Engineer: One arginine on a target helix touches four residues of our starting binder, an 80-residue minibinder.

The target is a Mor transcription activator domain-containing protein from Burkholderia: MNDDLRDVQHLFPPLAKTLVRLIGMDATLTLIEKMGGRKFPIPFRKNRHGEARFEELAEVIGHTAAANLCKVFGGEDLEIPICWKAKRELVFRRMRREFDHITREHSSNYAVAKLVLKFGTTDRQVRRILGTDNNTCDTADNQSSLF

The starting binder is: SIRREFEAVVRKMPGSPIVKQVKAYLEYAKTAKDKAEASARFQELSQAIFDMIDADGKNQRPYVILIKEADMQLNQFNDQ

Co-folded model of the target and the binder:
């Protein structure tokens, strides 16, 4: 199964790459899943309120990862990445795999029509995605749409 | 800026073993070709810095700057 953010780490935004290095991949992916897109005020852990916030974070990512995050980012409002480019690429890779599967027994035009319906997009977009591979740099700075 | 704060840390603590380790890592990272090895070495360095933060207790900002500078260098490497 290739629908794993681990396979598209090169498309992670800088903060997500930093998180992987500081707290590990598993903790980072859990953080993205549970809190992606939220601003989370990272505590200094110097009083009861800060320790309570730490325990909330530790419940999500584990005590070791939470402690390391607080050591580096204490006092900052951390905007948890959603990893939009990486998630989009996983959708594209799934579409390419499904195209290859369908075209074992059906025409390319039939496969494109099925993918349009399944992925909820247009014929033009499906054909554009199928004309690229996993290493193609896309129009990266416009992040608001999957397609 | 992190780079400017890093330079200030180096000026204030030039004989510090951890500052020397960070500087050595930064030089290594400039020419590193194996991204997995560079990341593994960063993780070892960051653990040493976390241990210093735990031991010092009072003024962790210099150590936070050291981690952030090394991480920024590795981000630039990964963006190639």
């Amino acid at each position: 199964m290739n629908d794993d953010l681990r396979d598209v780490q090169h498309l992670f935004p800088p903060l997500a790459k930093t998180l992987v290095r500081l707290i590990g991949m598993d903790a980072t992916l859990t953080l993205i899943e549970k809190m992606g897109g939220r601003k989370f005020p990272i505590p200094f852990r110097k009083n009861r309120h800060g320790e309570a916030r730490f325990e909330e974070l530790a419940e999500v990512i584990g005590h070791t990862a939470a402690a390391n995050l607080c050591k580096v980012f204490g006092g900052e409002d951390l905007e948890i990445p959603i990893c939009w480019k990486a998630k989009r690429e996983l959708v594209f890779r799934r579409m390419r795999r499904e195209f290859d599967h369908i075209t074992r027994e059906h025409s390319s035009n039939y496969a494109v029509a099925k993918l349009v319906l399944k992925f909820g997009t247009t014929d033009r977009q499906v054909r554009r995605i199928l004309g690229t591979d996993n290493n193609t740099c896309d129009t990266a700075d416009n992040q608001s749409s999957l397609f | 800026s992190i780079r400017r704060e890093f330079e200030a840390v180096v000026r204030k603590m030039p004989g510090s073993p951890i500052v020397k380790q960070v500087k050595a890592y930064l030089e290594y990272a400039k020419t590193a070709k194996d991204k997995a090895e560079a990341s593994a070495r960063f993780q070892e360095l960051s653990q040493a810095i976390f241990d210093m933060i735990d031991a010092d207790g009072k003024n962790q900002r210099p150590y936070v700057i050291l981690i952030k500078e090394a991480d920024m260098q590795l981000n630039q490497f990964n963006d190639q």

Analyst: That is target Arg21. Its neighbours at the site include Thr18, nonpolar Leu22 and Val72, and charged Lys71 and Glu76, facing binder helices 3 and 4. The structures are computed, and every binding change is a model's assessment of the interface, not a measurement.

Engineer: In binder helix 4, Val64 rests on target Val72, while Asp71 hydrogen-bonds to target Thr18 and pairs with Arg21. Should I worry about mutating valine 64 to leucine and aspartate 71 to glutamate?

Analyst: Yes, binding is predicted to worsen sharply, and no reliable pose emerges. Both side chains lengthen, which may spoil a close fit, but either could be responsible.

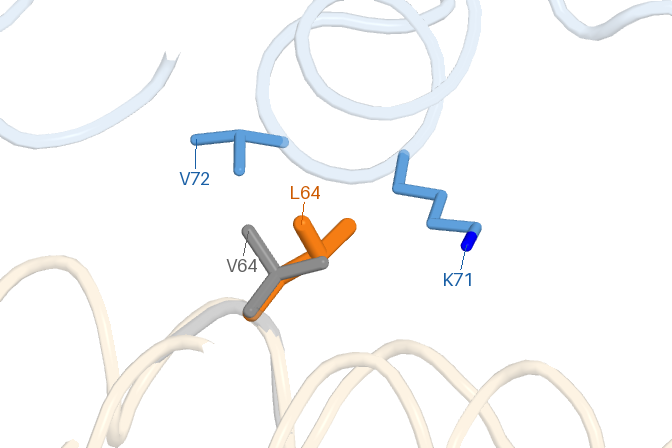
Valine 64 to leucine, overlaid on the earlier pose, with the old side chain gray, the new one orange and target Lys71 and Val72 blue. In every panel, a dashed line is a polar contact in that particular model; a bond that most other predictions lack is treated as absent in the text.

Engineer: Binder Asn75, in helix 4, hydrogen-bonds to target Thr18 and Arg21. If we mutate asparagine 75 to alanine, should we expect improvement?

Analyst: Yes, a large improvement is expected, and this becomes the baseline. Alanine only grazes Arg21, but binder Gln43 gains a hydrogen bond to that arginine's backbone, and binder Ile67 reaches target Leu22. The smaller side chain may let the helices settle better.

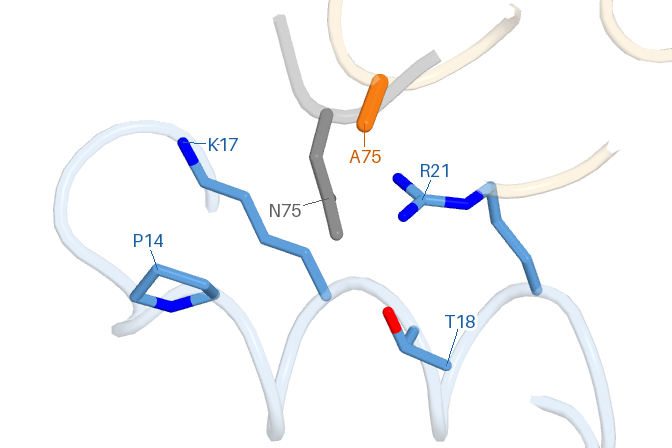
Asparagine 75 to alanine, with target Pro14, Lys17, Thr18 and Arg21.

Engineer: In helix 3, binder Phe50 lies against target Asn68, Lys71 and Val72, and binder Asp54 pairs with that lysine. Would you expect phenylalanine 50 to methionine plus aspartate 54 to lysine to help?

Analyst: No, I expect them to hinder engagement badly. The binder cannot be placed with confidence. Losing the ring could matter, as could setting one lysine against another.

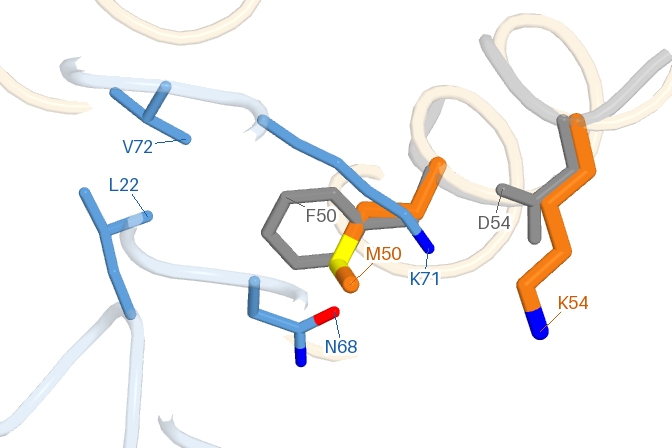
Phenylalanine 50 to methionine and aspartate 54 to lysine, overlaid on the earlier pose, with target Leu22, Asn68, Lys71 and Val72.

Engineer: Binder Asp71 links target Thr18 and Arg21, and Asn78, further along helix 4, brushes that arginine. True or false: aspartate 71 to asparagine with asparagine 78 to aspartate loosens predicted binding.

Analyst: True, by a wide margin. Binder Asn71 hydrogen-bonds to Arg21 but loses Thr18, and binder Gln43 loses its bond. The new Asp78 touches target Lys17 and forms a salt bridge with Arg21, so relocating the charge apparently fails to compensate.

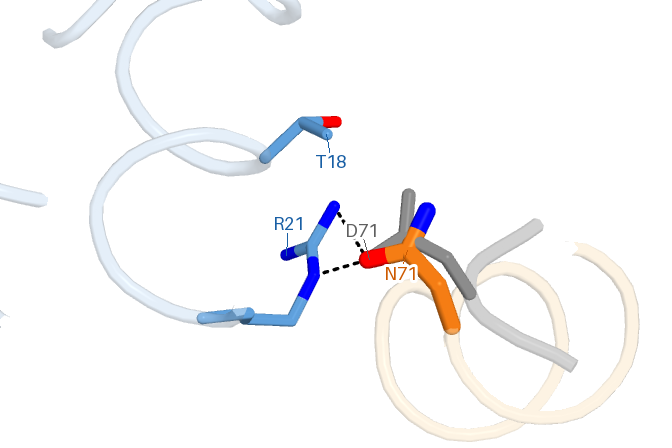
Aspartate 71 to asparagine, with target Thr18 and Arg21.

Engineer: Binder Ile2, in helix 1, has no lasting target contact, and Asn78 just skims target Arg21. Would a variant with isoleucine 2 to leucine and asparagine 78 to leucine outcompete the baseline?

Analyst: Yes, it is predicted to, and both mutations carry forward. The contacts stay the same and don't explain the gain. Leucine favors helices more than asparagine does, but neither mutation can be credited alone.

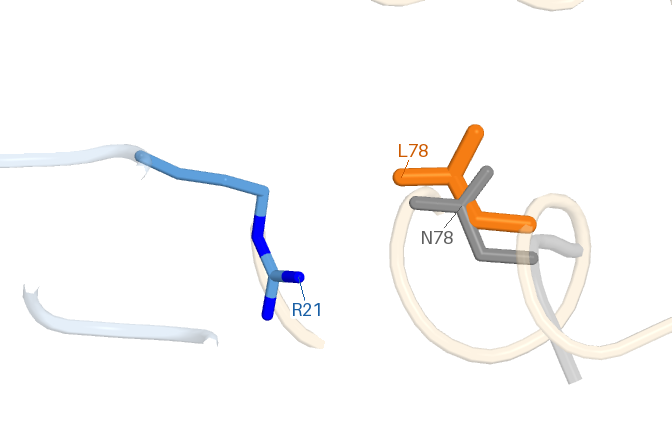
Asparagine 78 to leucine, with target Arg21.

Engineer: Binder Lys68, in helix 4, lies along target Val72 and Phe73 and forms a salt bridge with Glu76. With lysine 68 to asparagine, would the modelled binder hold on more firmly?

Analyst: No, much less firmly in the prediction. Asparagine only grazes Val72, and the salt bridge disappears. Binder Val64 and Ile67 also leave Val72, while binder Asp71 leans onto target Arg21 and loses its Thr18 hydrogen bond. The long, positive lysine probably anchors this helix.

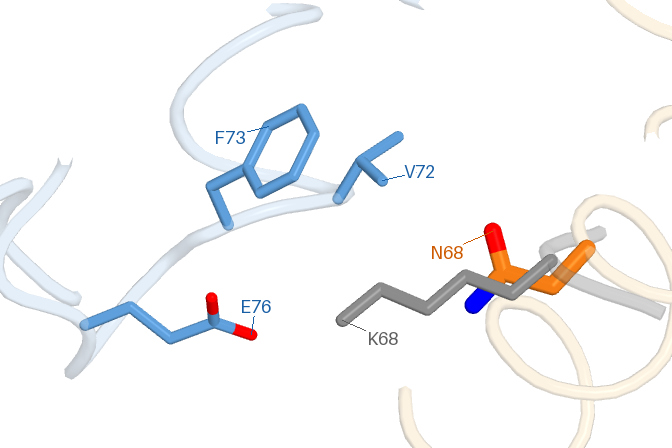
Lysine 68 to asparagine, with target Val72, Phe73 and Glu76.

Engineer: Next door, binder Ile67 sits against target Leu22 and Val72. I'm worried isoleucine 67 to phenylalanine might wreck predicted binding. Should I be?

Analyst: No, binding is predicted to improve, making this the baseline. The ring keeps both contacts. Binder Phe50 gains target Leu22 as binder Phe42 loses it, and binder Gln60 meets target Phe44. The larger side chain plausibly fills this nonpolar patch better.

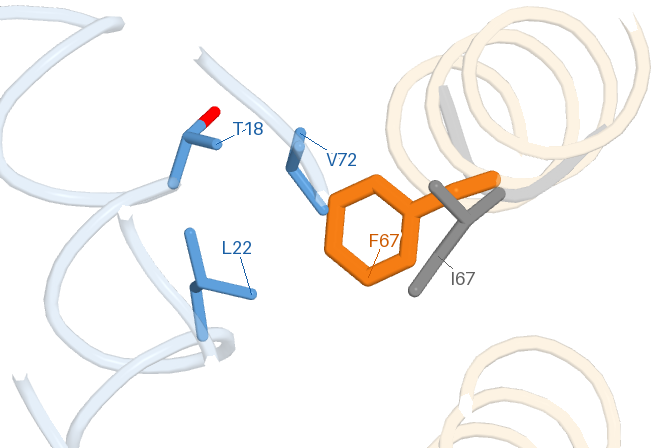
Isoleucine 67 to phenylalanine, with target Thr18, Leu22 and Val72.

Engineer: Binder Asp71 still holds target Thr18 and Arg21. If we introduce aspartate 71 to alanine, should the binder improve?

Analyst: No, expect a steep decline, with no dependable pose. Alanine can form neither the hydrogen bond nor the salt bridge, and this lone mutation suggests that the interface depends on them.

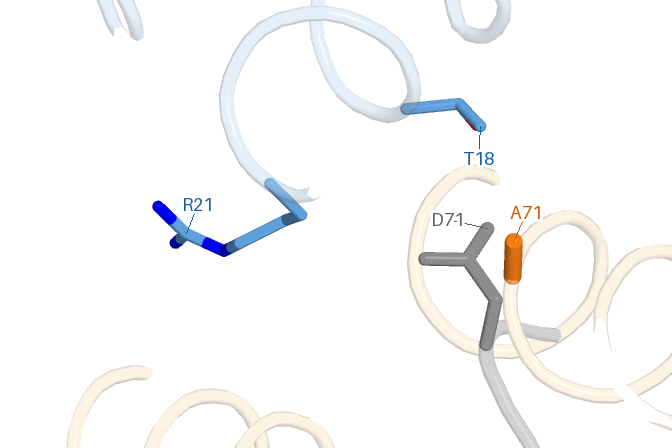
Aspartate 71 to alanine, with target Thr18 and Arg21.

Engineer: Binder Phe50 now covers target Leu22, Asn68 and Lys71. Would you expect phenylalanine 50 to proline to help engagement?

Analyst: No, it is predicted to hinder it greatly. Proline keeps only Asn68, and binder Gln43 and Gln60 lose hydrogen bonds to the target backbone at Arg21 and Cys70, respectively. Proline offers less surface and may also distort helix 3.

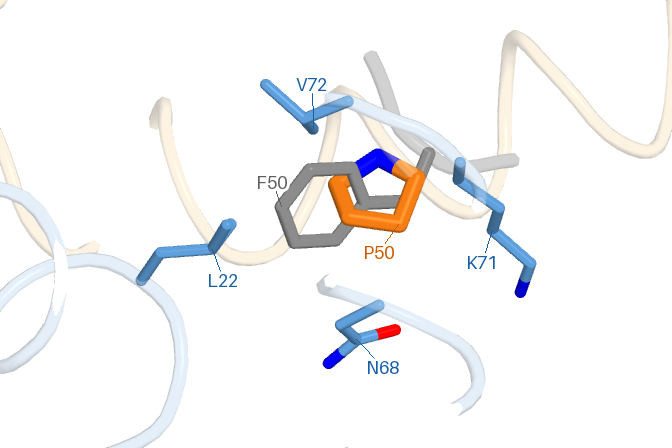
Phenylalanine 50 to proline, with target Leu22, Asn68, Lys71 and Val72.

Engineer: Binder Leu78 hardly reaches target Arg21. True or false: the leucine 78 to tryptophan variant is predicted to bind less tightly than the baseline.

Analyst: True, far less tightly in the model. Tryptophan finds no stable target contact, and binder Gln60 loses its bond to target Cys70. The bulk may shift the binder, though the contacts don't fully explain so large a drop.

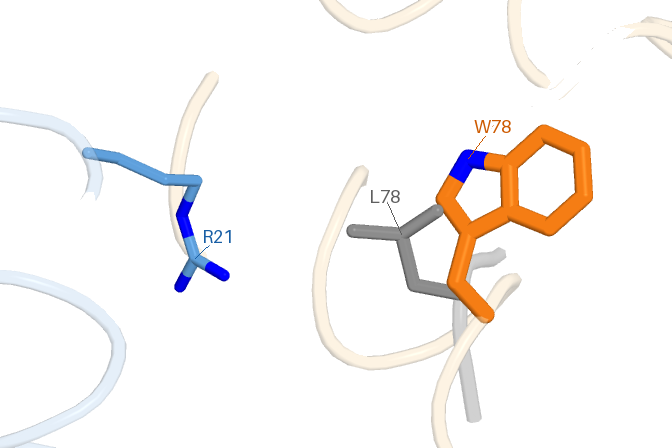
Leucine 78 to tryptophan, with target Arg21.

Engineer: Binder Val64 touches target Val72, and Asp71 bridges target Thr18 and Arg21. Would valine 64 to isoleucine with aspartate 71 to glutamine outcompete the baseline?

Analyst: No, it is expected to lose heavily. No trustworthy pose appears. Glutamine lacks the charge that complements Arg21, a likely cause, although isoleucine's extra bulk may contribute.

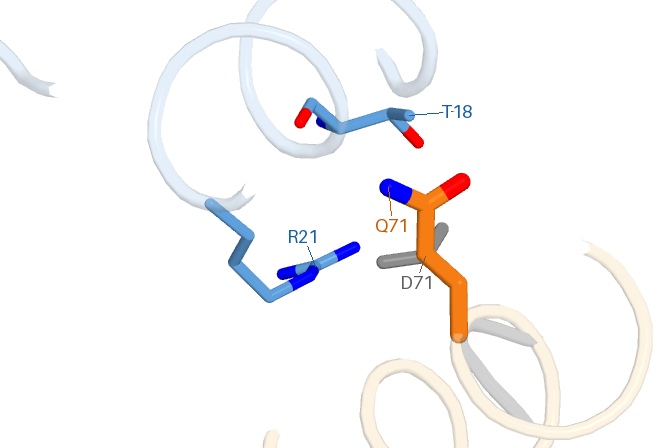
Aspartate 71 to glutamine, overlaid on the earlier pose, with target Thr18 and Arg21.

Engineer: Binder Phe50 spans target Leu22, Asn68 and Lys71, while binder Leu74, in helix 4, skims target Arg21. Would phenylalanine 50 to glutamine and leucine 74 to glutamine give a firmer predicted hold?

Analyst: No, the computed hold is much weaker. Both glutamines merely brush those partners, and binder Gln60 loses its bonds to the backbone of target Cys70 and Lys71. Lost nonpolar packing is a plausible reason, at either position.

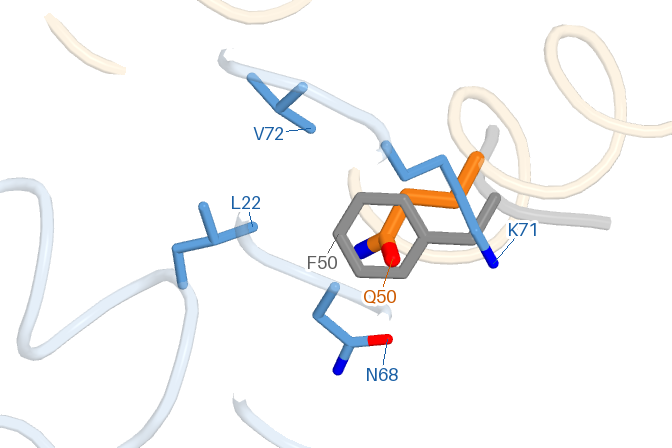
Phenylalanine 50 to glutamine, with target Leu22, Asn68, Lys71 and Val72.

Engineer: Take that same Phe50 patch, and binder Lys68, paired with target Glu76. Should phenylalanine 50 to glutamine with lysine 68 to valine worry me?

Analyst: Yes, predicted binding falls sharply, and the pose becomes uncertain. Removing the ring and the positive charge probably weakens the footing of both helices, though their shares can't be separated.

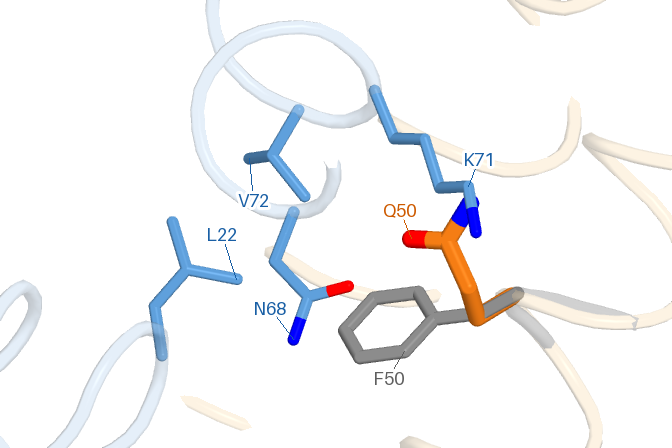
Phenylalanine 50 to glutamine, overlaid on the earlier pose, with target Leu22, Asn68, Lys71 and Val72.

Engineer: Binder Leu26, in helix 2, makes no consistent target contact. If we mutate leucine 26 to valine, should we expect improvement?

Analyst: No, expect no meaningful change, so the baseline keeps leucine. Valine doesn't engage the target either, and the fold seems to tolerate it.

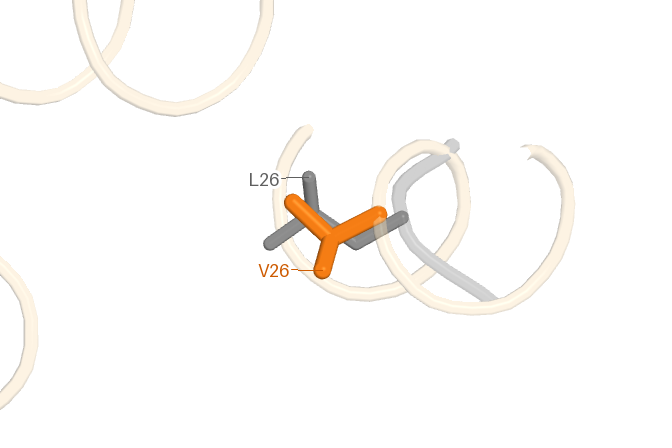
Leucine 26 to valine, with no target residue near enough to draw.

Engineer: Would you expect lysine 68 to tryptophan, replacing the binder's partner for target Glu76, to help?

Analyst: No, engagement is predicted to suffer greatly. Tryptophan lies against target Thr18, Val72 and Phe73, but the salt bridge is gone. Binder Gln60 loses target Phe44 and its Cys70 bond, and binder Asp71 its Thr18 bond. As with asparagine, the missing charge seems decisive, even with added packing.

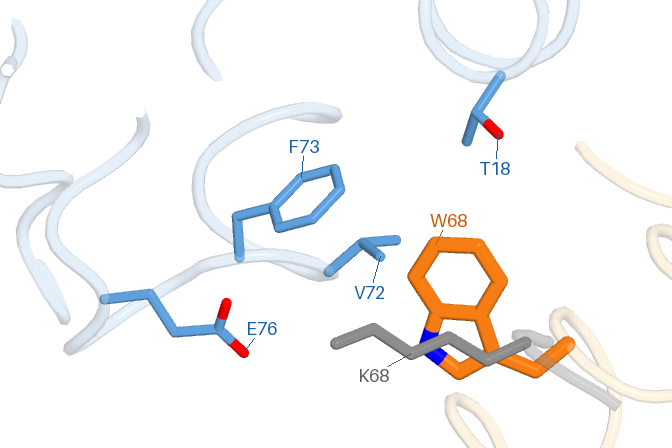
Lysine 68 to tryptophan, with target Thr18, Val72, Phe73 and Glu76.

Engineer: At the end of helix 4, binder Leu78 grazes target Arg21 and binder Asp79 pairs with target Lys17. True or false: leucine 78 to tyrosine with aspartate 79 to leucine weakens predicted binding.

Analyst: True, severely, and no convincing pose remains. Leucine cannot keep the salt bridge, and tyrosine may be too bulky, as tryptophan seems to be at 78. Either could explain it.

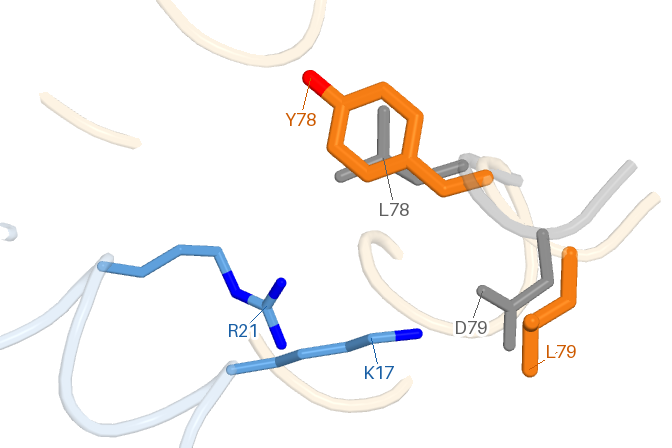
Aspartate 79 to leucine and leucine 78 to tyrosine, overlaid on the earlier pose, with target Lys17 and Arg21.

Engineer: Binder Leu74 makes only glancing contact with target Arg21. Would the leucine 74 to glutamate variant outcompete the baseline?

Analyst: No, it is predicted to lose by a long way. With no reliable pose, contacts can't tell us why. An acid near arginine sounds attractive, but it may repel binder Asp71 or disturb packing within the binder.

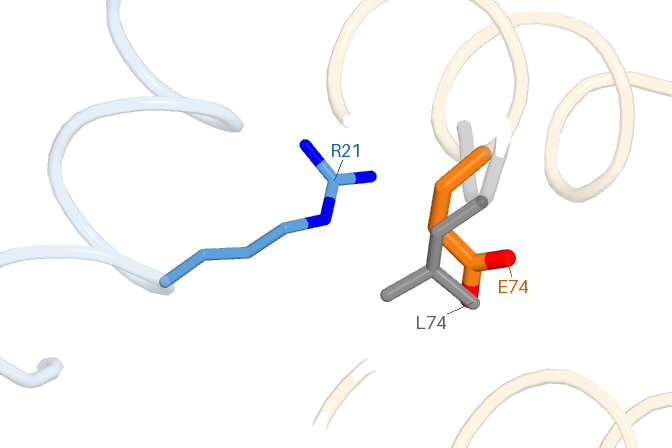
Leucine 74 to glutamate, with target Arg21.

Engineer: Which design comes out best?

Analyst: The one combining isoleucine 2 to leucine, isoleucine 67 to phenylalanine, asparagine 75 to alanine and asparagine 78 to leucine. It is predicted to bind far better than the start, with a confidently modelled interface.

Its sequence is: SLRREFEAVVRKMPGSPIVKQVKAYLEYAKTAKDKAEASARFQELSQAIFDMIDADGKNQRPYVILFKEADMQLAQFLDQ

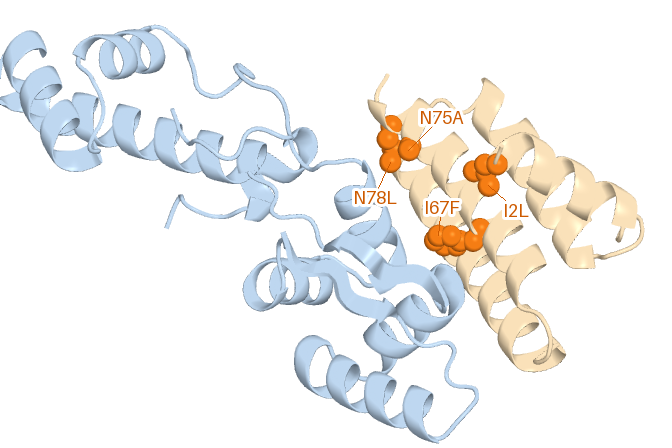
The whole final complex, with the target pale blue, the binder pale orange and side chains that differ from the start as orange spheres.

Engineer: So what does this target want from a binder?

Analyst: The predictions favor a nonpolar centre bordered by matched charges. Binder Phe50, Val64 and Phe67 cover the patch around target Leu22 and Val72, with aromatic rings preferred at 50 and 67. Binder position 71 does best as aspartate, facing target Thr18 and Arg21, and position 68 as lysine, facing target Glu76. Binder Asp54 and Asp79 pair with target Lys71 and Lys17, though no variant isolates their worth, and binder Gln43 and Gln60 bond to the target backbone.

The predictions also favor small alanine at binder position 75 and leucine at 74 and 78. They argue against proline at 50, an acid at 74, bulky rings at 78, and trading a salt bridge for extra nonpolar contact.